Scientist: The target is GM2A protein from Branchiostoma, and the binder is a nanobody. Both chains are numbered sequentially from their first residue.
Target sequence: MILKTALFVAMVMVFTPASESHSFSDCGGSAIKVDFGSIRLPDPIVLRAGRQESIGVKASLKKDLPDRLKVKVKVEKKILWGYVTVPCVNELGSCTYDIACNTPIVSQLGIKCPVKAGDHNLNKVITIPNISIPSFLASGQYKLRAEVRSYYSGEMLGCGQAQLAIST
Starting nanobody: QVQLQESGGGLVQPGGSLRLSCTASESISSFYMMGWYRQISGKERELVARIFIELGATDYSDSVKGRFTITRDNTKNTVYLQMNSLKRGDTAVYYCNAYDVVDNKLYEIWGQGTQVTVSS

Backbone model:
């Protein structure tokens, strides 16, 4: 009984188109074009301290990126009747990030500055930091919008939207 | 420091109703969430109902759905818990709770609790 049920579930997952627990779309920008078909993320994304997660993405840049960016992120969690905004808490959630070449995430992702125009391919295994997540923000479906702007001019260089499945 | 003041607790017969109030010492319009938890004697504190302040979205535990309603009045800095069709199992200390986000830090705020006793 249990083994046959597990095999049935596995076969359904293999033979249906991947149920989109992750989806992505472009929302604009003058410079960054992400190849959304190239995105590799765990499904669901497991936010557990010390866990290693593989990520991948390809993008093309129409011009060199400035050496300092503002990345504005809005995160919303699905609840029964819609979405609620996830606030920025300890640099997680709906935050605005000041990203310069000396910011730790840049080296952790293996990004070398200056980031030149052309094609870029990111493939990296990252370690999930020790983070405290309130229980009402645990596992679920999330909507994310990220805008990448020049710190200096405010020009929107890129914009992406995603629906993501997250587990804790 | 933000303070939460609960009121409306008391003794009620099974099938009866009570309305709890929780008034904050400051404006609630900037809070992330307010809600009610309860502690039944000998058990851990559990969610009853919560309201996300920005859009007014609500969430309820399964044990109270259809019987309890959380609402807010931003002009009075108050959230309410209307409790209908009360059962003996609803006997507990009810705590008002709020989450406020200031400078990227989450602040958890609790009231002192109000006793609700359902007994004939």
């Amino acid at each position: 009984m249990i083994l046959k049920t597990a095999l049935f579930v596995a076969m359904v997952m293999v033979f249906t188109p991947a149920s989109e627990s992750h989806s992505f779309s472009d929302c604009g920008g003058s410079a960054i074009k992400v190849d959304f078909g190239s995105i590799r993320l765990p499904d669901p994304i497991v936010l557990r301290a010390g866990r290693q997660e593989s990520i991948g993405v390809k993008a093309s840049l129409k011009k060199d990126l400035p050496d300092r960016l503002k990345v504005k992120v809005k995160v919303e969690k699905k609840i029964l009747w819609g979405y609620v905004t996830v606030p920025c808490v300890n640099e997680l959630g709906s935050c605005t990030y000041d990203i310069a070449c000396n910011t730790p995430i840049v080296s952790q992702l293996g990004i070398k500055c200056p980031v030149k125009a052309g094609d870029h391919n990111l493939n990296k295994v990252i370690t999930i930091p020790n983070i405290s997540i309130p229980s009402f923000l645990a596992s679920g479906q999330y909507k994310l919008r990220a805008e990448v702007r020049s710190y200096y001019s405010g020009e929107m260089l890129g914009c992406g939207q995603a629906q993501l499945a997250i587990s804790t | 420091q933000v303070q939460l003041q609960e009121s409306g607790g008391g003794l009620v017969q099974p099938g009866g109703s009570l309305r709890l109030s929780c008034t904050a010492s400051e404006s609630i319009s900037s809070f992330y969430m307010m809600g009610w938890y309860r502690q039944i004697s000998g058990k851990e504190r559990e969610l009853v109902a919560r309201i996300f302040i920005e859009l007014g979205a609500t969430d309820y535990s399964d044990s109270v759905k259809g019987r309890f309603t959380i609402t807010r009045d931003n002009t009075k800095n108050t959230v309410y818990l209307q409790m209908n069709s009360l059962k003996r199992g609803d006997t507990a200390v009810y705590y008002c709770n709020a989450y406020d986000v200031v400078d990227n830090k989450l602040y958890e705020i609790w009231g002192q609790g109000t006793q609700v006793t359902v007994s004939s």
Whether each change helps or hurts binding is a computational prediction, as are the structures, and no experiment has checked either. What happens with Y32H and N104K together, in CDR1 and CDR3?

Colleague: This double mutant is predicted to bind more weakly, so the starting design remains the baseline. Neither it nor the mutant gives a modelled pose reliable enough to read contacts from, so the structures don't explain the result, and the two substitutions can't be separated.

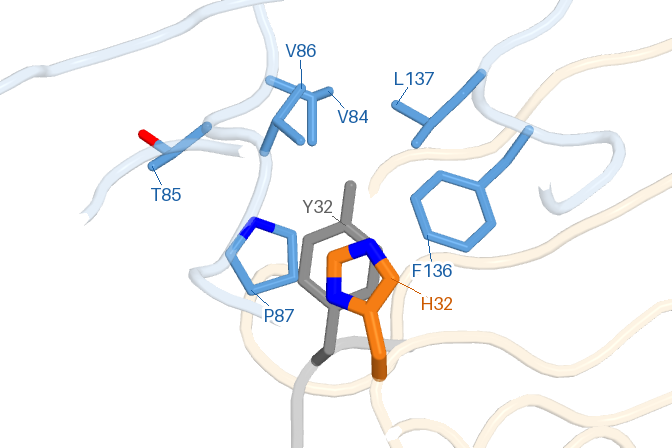
Y32H on the binder, with the old side chain in gray, the new one in orange and target residues including Pro87, Phe136 and Leu137 in blue. Each close-up shows one of several predicted models, with close polar atoms joined by dashes; the text goes by what most predictions agree on, which may be fewer bonds.

Scientist: And Y99V with L106I, both in CDR3?

Colleague: The pair is computed to be unfavorable, and the baseline stands. Again there is no trustworthy pose before or after. Val is smaller than Tyr and has no ring, while Ile is close to Leu in size, but nothing here shows which substitution matters.

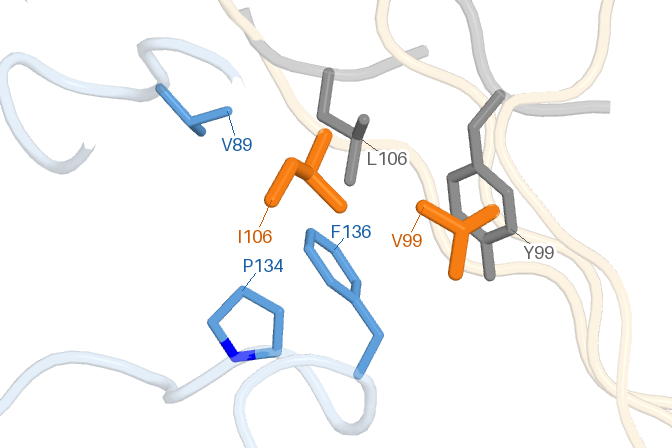
Y99V and L106I on the binder, near the target's Val89, Pro134 and Phe136.

Scientist: Now a single substitution in CDR2: A57L.

Colleague: Predicted affinity rises, and A57L joins the baseline. The contacts become readable in this mutant: Leu57 lightly touches the target's Tyr83 and Val84. A plausible reason is that Leu offers more nonpolar surface than Ala, though such slight contacts explain only part of the gain.

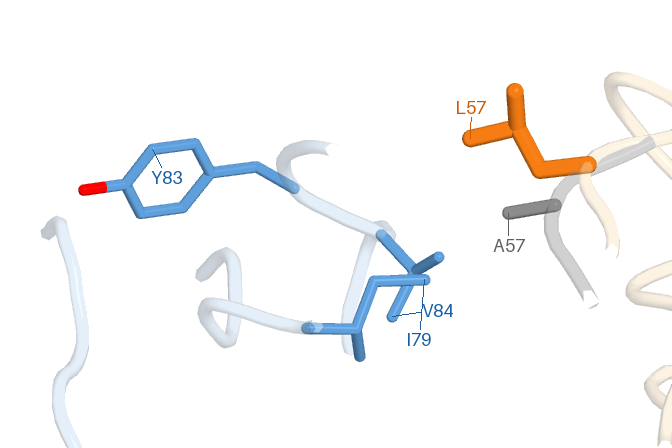
A57L on the binder, near the target's Ile79, Tyr83 and Val84.

Scientist: What does E54D do, also in CDR2?

Colleague: Almost nothing: the modelled interaction is about as strong as before, and the baseline keeps Glu54. Neither Glu54 nor Asp54 holds a steady contact with the target here. The negative charge is retained and only the length changes, which fits a neutral result.

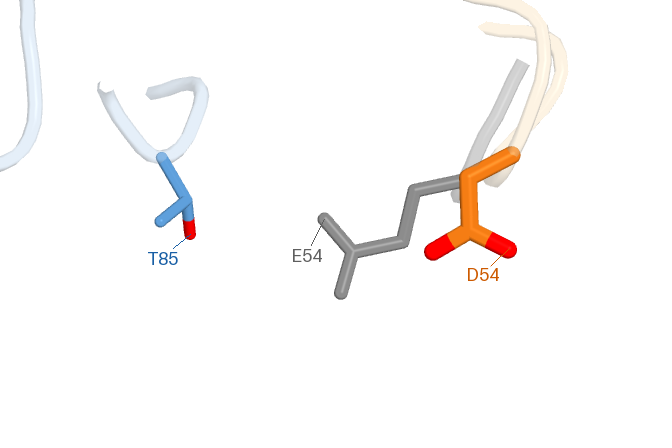
E54D on the binder, near the target's Thr85.

Scientist: Back to CDR1, with Y32F alone.

Colleague: This one is predicted to weaken binding, so Tyr32 stays. In the baseline, its side chain hydrogen-bonds to the backbone of the target's Thr85 and rests against Pro87 and Phe136. With Phe32 the pose is no longer reliable. Phe lacks the hydroxyl and can't make that hydrogen bond, which may be the cost on this baseline.

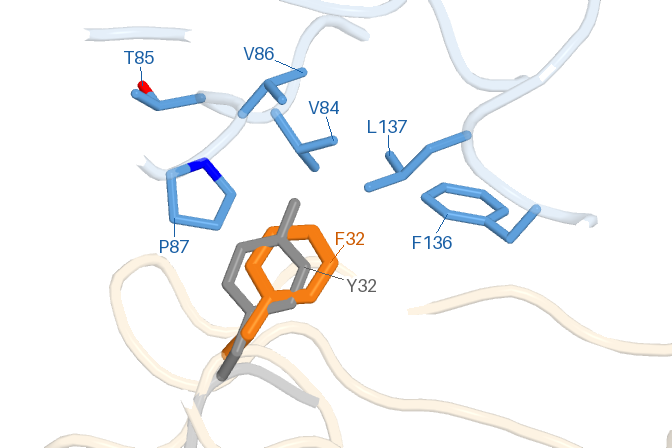
Y32F on the binder, near the target's Thr85, Pro87 and Phe136.

Scientist: Next is F52V, in CDR2.

Colleague: The modelled interaction gets much weaker, and the baseline keeps Phe52. That side chain lies against the target's Ile79 and Val84, two nonpolar residues. Val is nonpolar too, but smaller and without a ring, so it probably can't cover the same surface. The mutant's pose is too uncertain to show what replaces those contacts.

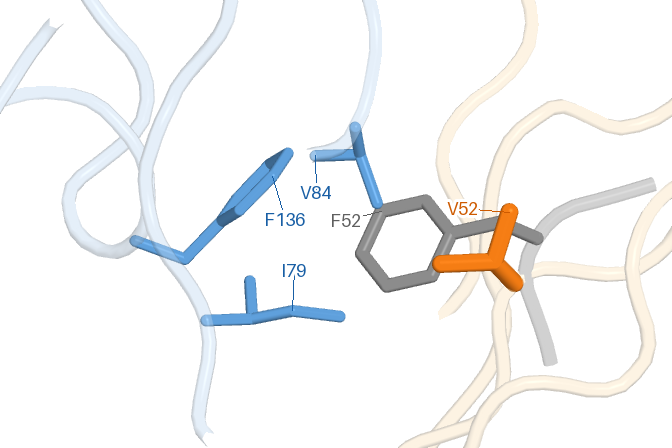
F52V on the binder, near the target's Ile79, Val84 and Phe136.

Scientist: N104Q in CDR3 makes a side chain longer without changing its chemistry. How does it fare?

Colleague: It is predicted to bind more tightly, and N104Q enters the baseline. Asn104 pairs with the target's Asn90 backbone to backbone, and Gln104 keeps that bond. Its side chain also hydrogen-bonds to the backbone of Glu91 and touches Cys88. The extra length likely lets the amide reach a partner that Asn doesn't.

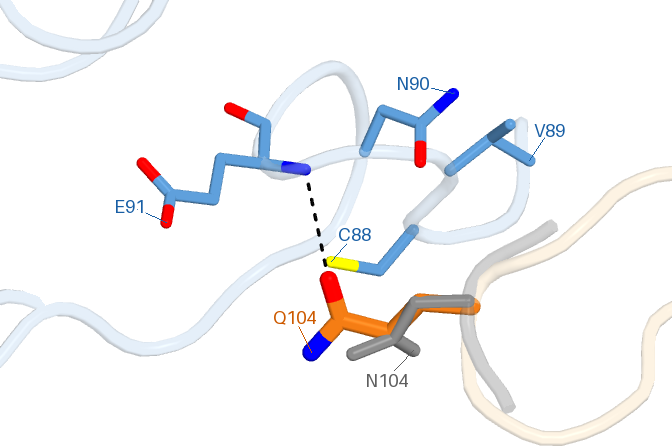
N104Q on the binder, near the target's Cys88, Val89, Asn90 and Glu91.

Scientist: Then two in CDR2 at once, F52L and T58S.

Colleague: Predicted affinity falls sharply, and the baseline is unchanged. Before, Phe52 covers the target's Ile79 and Val84, while Thr58 only grazes Ile79 and Trp81. Afterwards neither position has a dependable pose. Losing the aromatic ring at 52 may well matter more, given its fuller contacts, but this pair doesn't prove it.

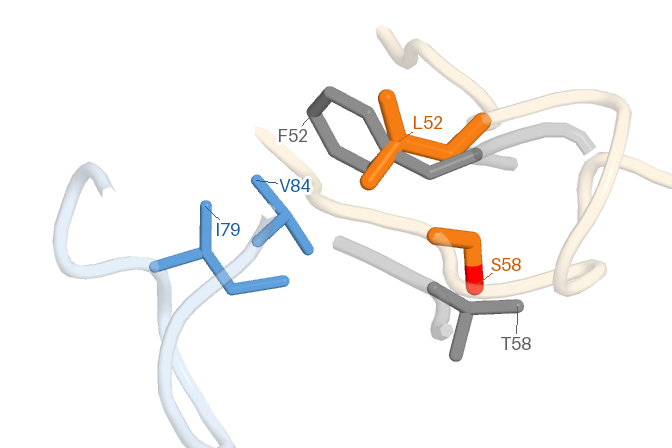
F52L and T58S on the binder, near the target's Ile79 and Val84.

Scientist: Y32F returns, this time alongside M33A, its neighbor in CDR1.

Colleague: Together they are computed to be favorable, and both are carried forward. Phe32 gives up Tyr32's hydrogen bond to the Thr85 backbone but keeps the target's Pro87 and Phe136 and adds Leu137. Residue 33 has no steady target contact before or after. Elsewhere, the binder's Glu54 gains a hydrogen bond to Thr85.

Scientist: Yet Y32F alone was unfavorable.

Colleague: Yes, but on a baseline that still had Asn104. Either M33A or that different background could account for the reversal, and the contacts don't say which. What it does suggest is that the hydroxyl at 32 isn't indispensable.

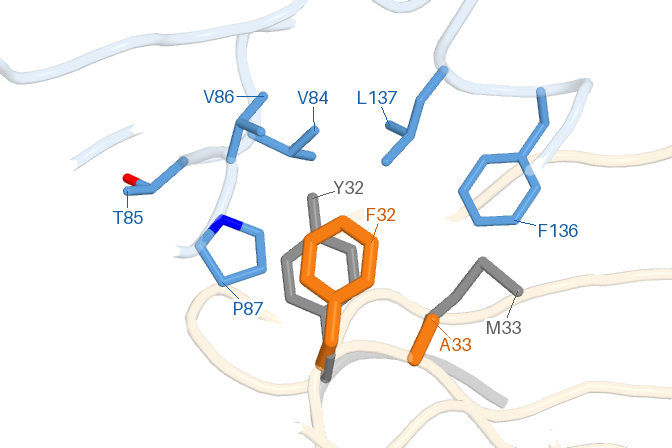
Y32F and M33A on the binder, near the target's Thr85, Pro87, Phe136 and Leu137.

Scientist: What if position 32 becomes polar, with F32N?

Colleague: The mutant is predicted to bind far more weakly, so Phe32 remains. Phe32 sits against the target's Pro87, Phe136 and Leu137, all nonpolar. Asn is smaller and polar, a poor match for that surface, and its pose can't be relied on.

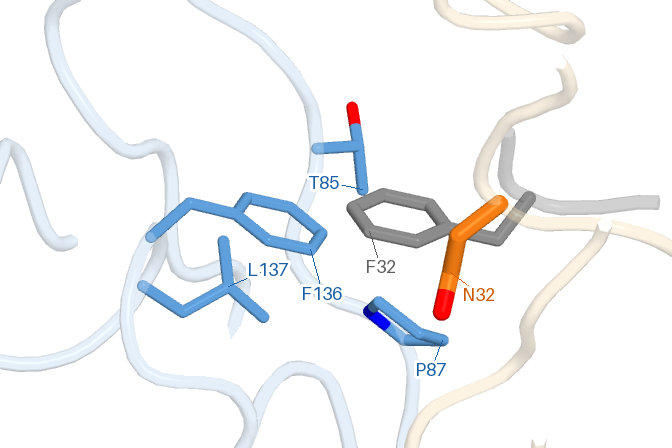
F32N, with the mutant laid onto the earlier design's pose, near the target's Thr85, Pro87, Phe136 and Leu137.

Scientist: Met is nonpolar, so F32M asks a different question.

Colleague: It too is predicted to weaken binding by a large margin, and the baseline holds. The same three Phe32 contacts are at stake, and again no reliable pose replaces them. Since Met is nonpolar and fairly large, the result hints that this spot needs an aromatic ring as well as greasiness.

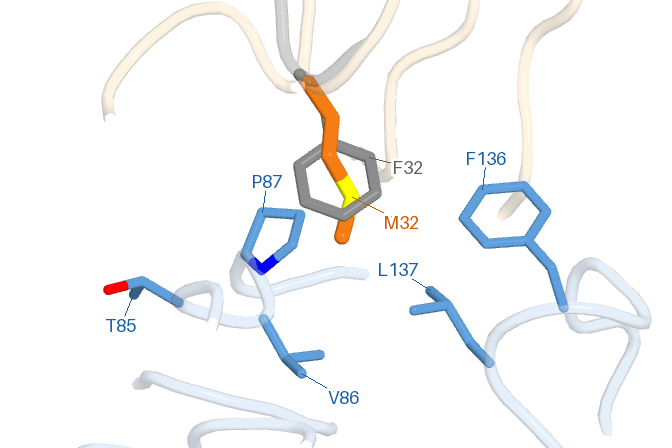
F32M, with the mutant laid onto the earlier design's pose, near the target's Pro87, Phe136 and Leu137.

Scientist: F32Y restores the original Tyr, and L57F comes with it in CDR2.

Colleague: The pair is computed to be unfavorable, and neither is kept. Tyr32 regains its hydrogen bond to the Thr85 backbone and still meets the target's Pro87 and Phe136, but loses Leu137. At 57, Leu touches Ile79 and Gly82, whereas Phe touches Ile79 and Trp81. Glu54 also loses its hydrogen bond to Thr85. That loss may contribute, but the two substitutions can't be told apart.

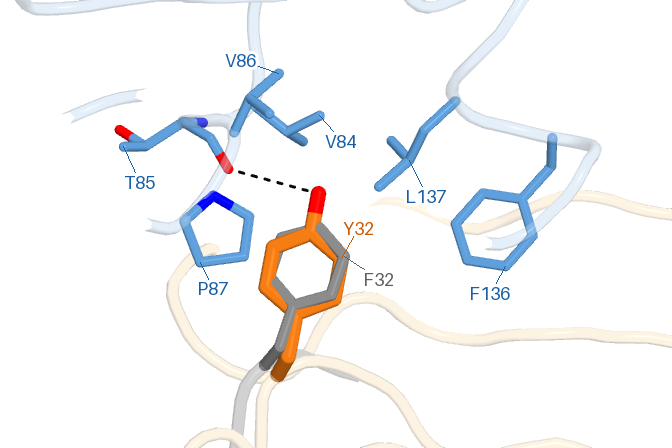
F32Y on the binder, near the target's Thr85, Pro87, Phe136 and Leu137.

Scientist: And a positive charge there, F32K?

Colleague: Predicted affinity falls, and Phe32 stays in the baseline. The binder settles in a different pose, where Lys32 lies against the target's Ser153 instead of Pro87, Phe136 and Leu137. A charged side chain is probably a poor fit for that nonpolar trio.

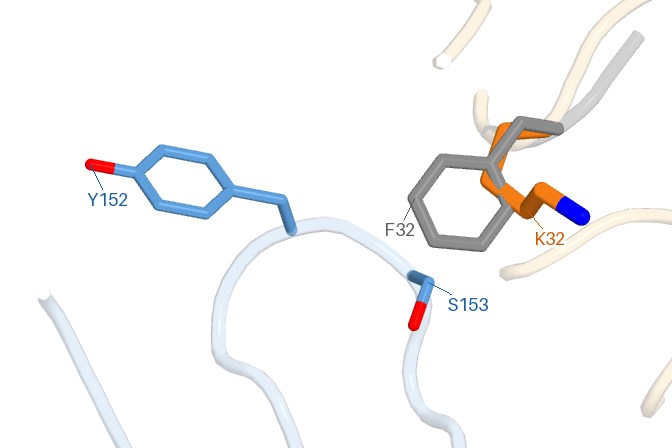
F32K, with the old binder laid onto the new pose, near the target's Tyr152 and Ser153.

Scientist: Now L55N in CDR2 with L106M in CDR3.

Colleague: The modelled interaction gets stronger, and both join the baseline. Leu55 only brushes the target's Tyr83, while Asn55's side chain hydrogen-bonds to that residue's backbone. Met106 keeps Leu106's contacts with Val89 and Pro134. Glu54 adds a hydrogen bond to the Thr85 backbone, though the binder's Val101 and Gln104 both let go of Val89. Asn55's new polar contact is a likely contributor, but the substitutions aren't tested apart.

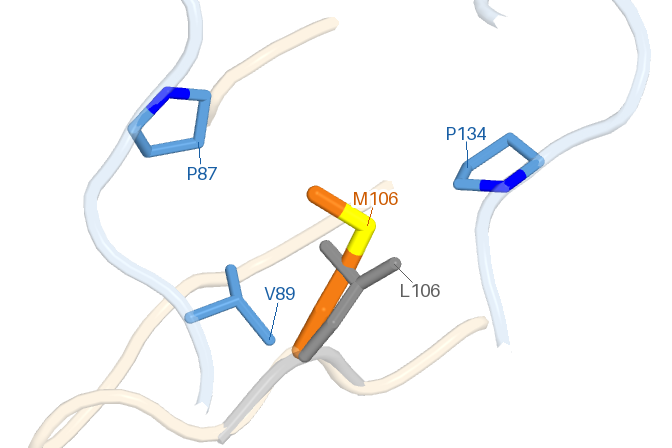
L106M on the binder, near the target's Pro87, Val89 and Pro134.

Scientist: Y99F removes a hydroxyl in CDR3. Does that register?

Colleague: Hardly: predicted affinity stays about level, and the baseline keeps Tyr99. Both Tyr99 and Phe99 rest against the target's Pro134 and Phe136. The ring is common to both, so the hydroxyl seems to add little here.

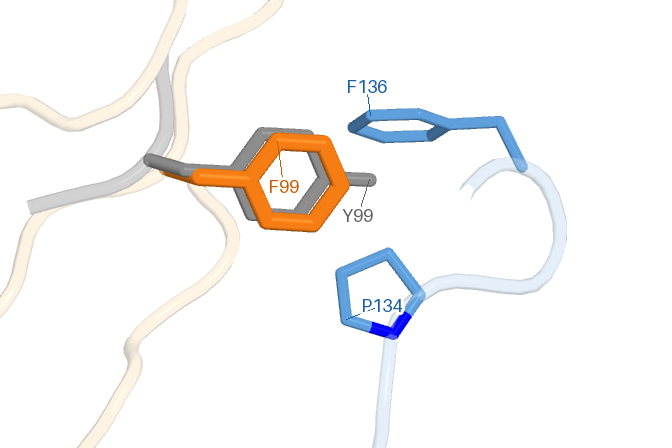
Y99F on the binder, near the target's Pro134 and Phe136.

Scientist: Last, F32H together with F52L.

Colleague: This double mutant is predicted to bind much more weakly, and the baseline survives. Phe32 now touches the target's Val84, Pro87, Phe136 and Leu137, and Phe52 covers Ile79, Val84 and Phe136. Neither replacement has a trustworthy pose. His is more polar than Phe, and Leu has no ring, so either could hurt.

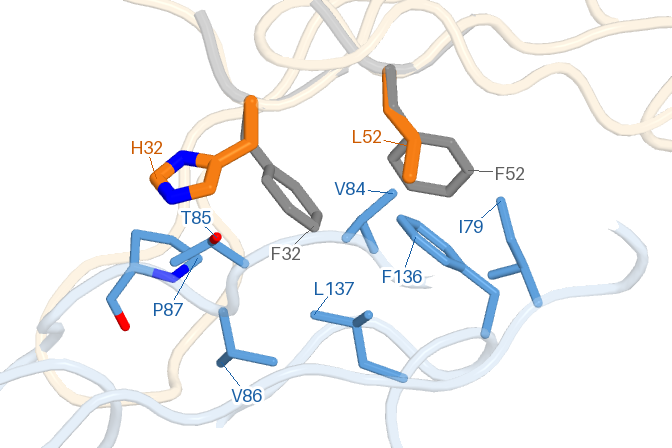
F32H and F52L, with the mutant laid onto the earlier design's pose, near the target's Ile79, Val84, Pro87, Phe136 and Leu137.

Scientist: So which design is best overall?

Colleague: The one that gained L55N and L106M. It also carries A57L, N104Q, Y32F and M33A, and is predicted to bind far more tightly than the starting nanobody.
Final design: QVQLQESGGGLVQPGGSLRLSCTASESISSFFAMGWYRQISGKERELVARIFIENGLTDYSDSVKGRFTITRDNTKNTVYLQMNSLKRGDTAVYYCNAYDVVDQKMYEIWGQGTQVTVSS

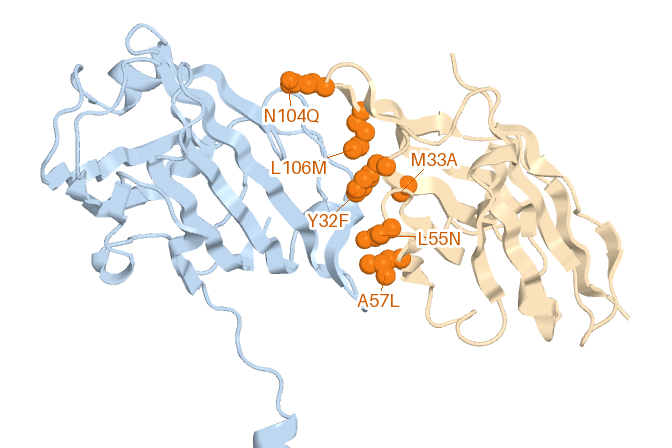
The whole final complex, with the target in pale blue, the binder in pale orange and the side chains that differ from the start as orange spheres.

Scientist: What does this target want from a binder?

Colleague: The predictions favor large aromatic side chains against its nonpolar surface. At 32, Phe is preferred in the final background. Asn, Met and Lys each do worse there alone, and His does worse in both pairs that include it. At 52, keep Phe: Val is strongly unfavorable alone, and Leu fails in two pairs. At 99, Tyr and Phe look interchangeable, while Val is tested only alongside L106I.

Scientist: And the rest of CDR2 and CDR3?

Colleague: At 57, Leu is favored over Ala, while Phe remains unresolved because it came with F32Y. At 104, a long, uncharged amide suits the exposed backbone of Glu91. Lys there is tried only beside Y32H. Asn55 appears to use the Tyr83 backbone similarly, and Met106 meets Val89 and Pro134 just as Leu does, but their separate effects are unknown.

Scientist: Glu54 looked unimportant early on.

Colleague: It had no steady contact then. In the final model it hydrogen-bonds to Thr85, so the neutral E54D result may no longer apply. I'd keep Glu54, and avoid polar or charged replacements at 32 and ringless ones at 32 or 52.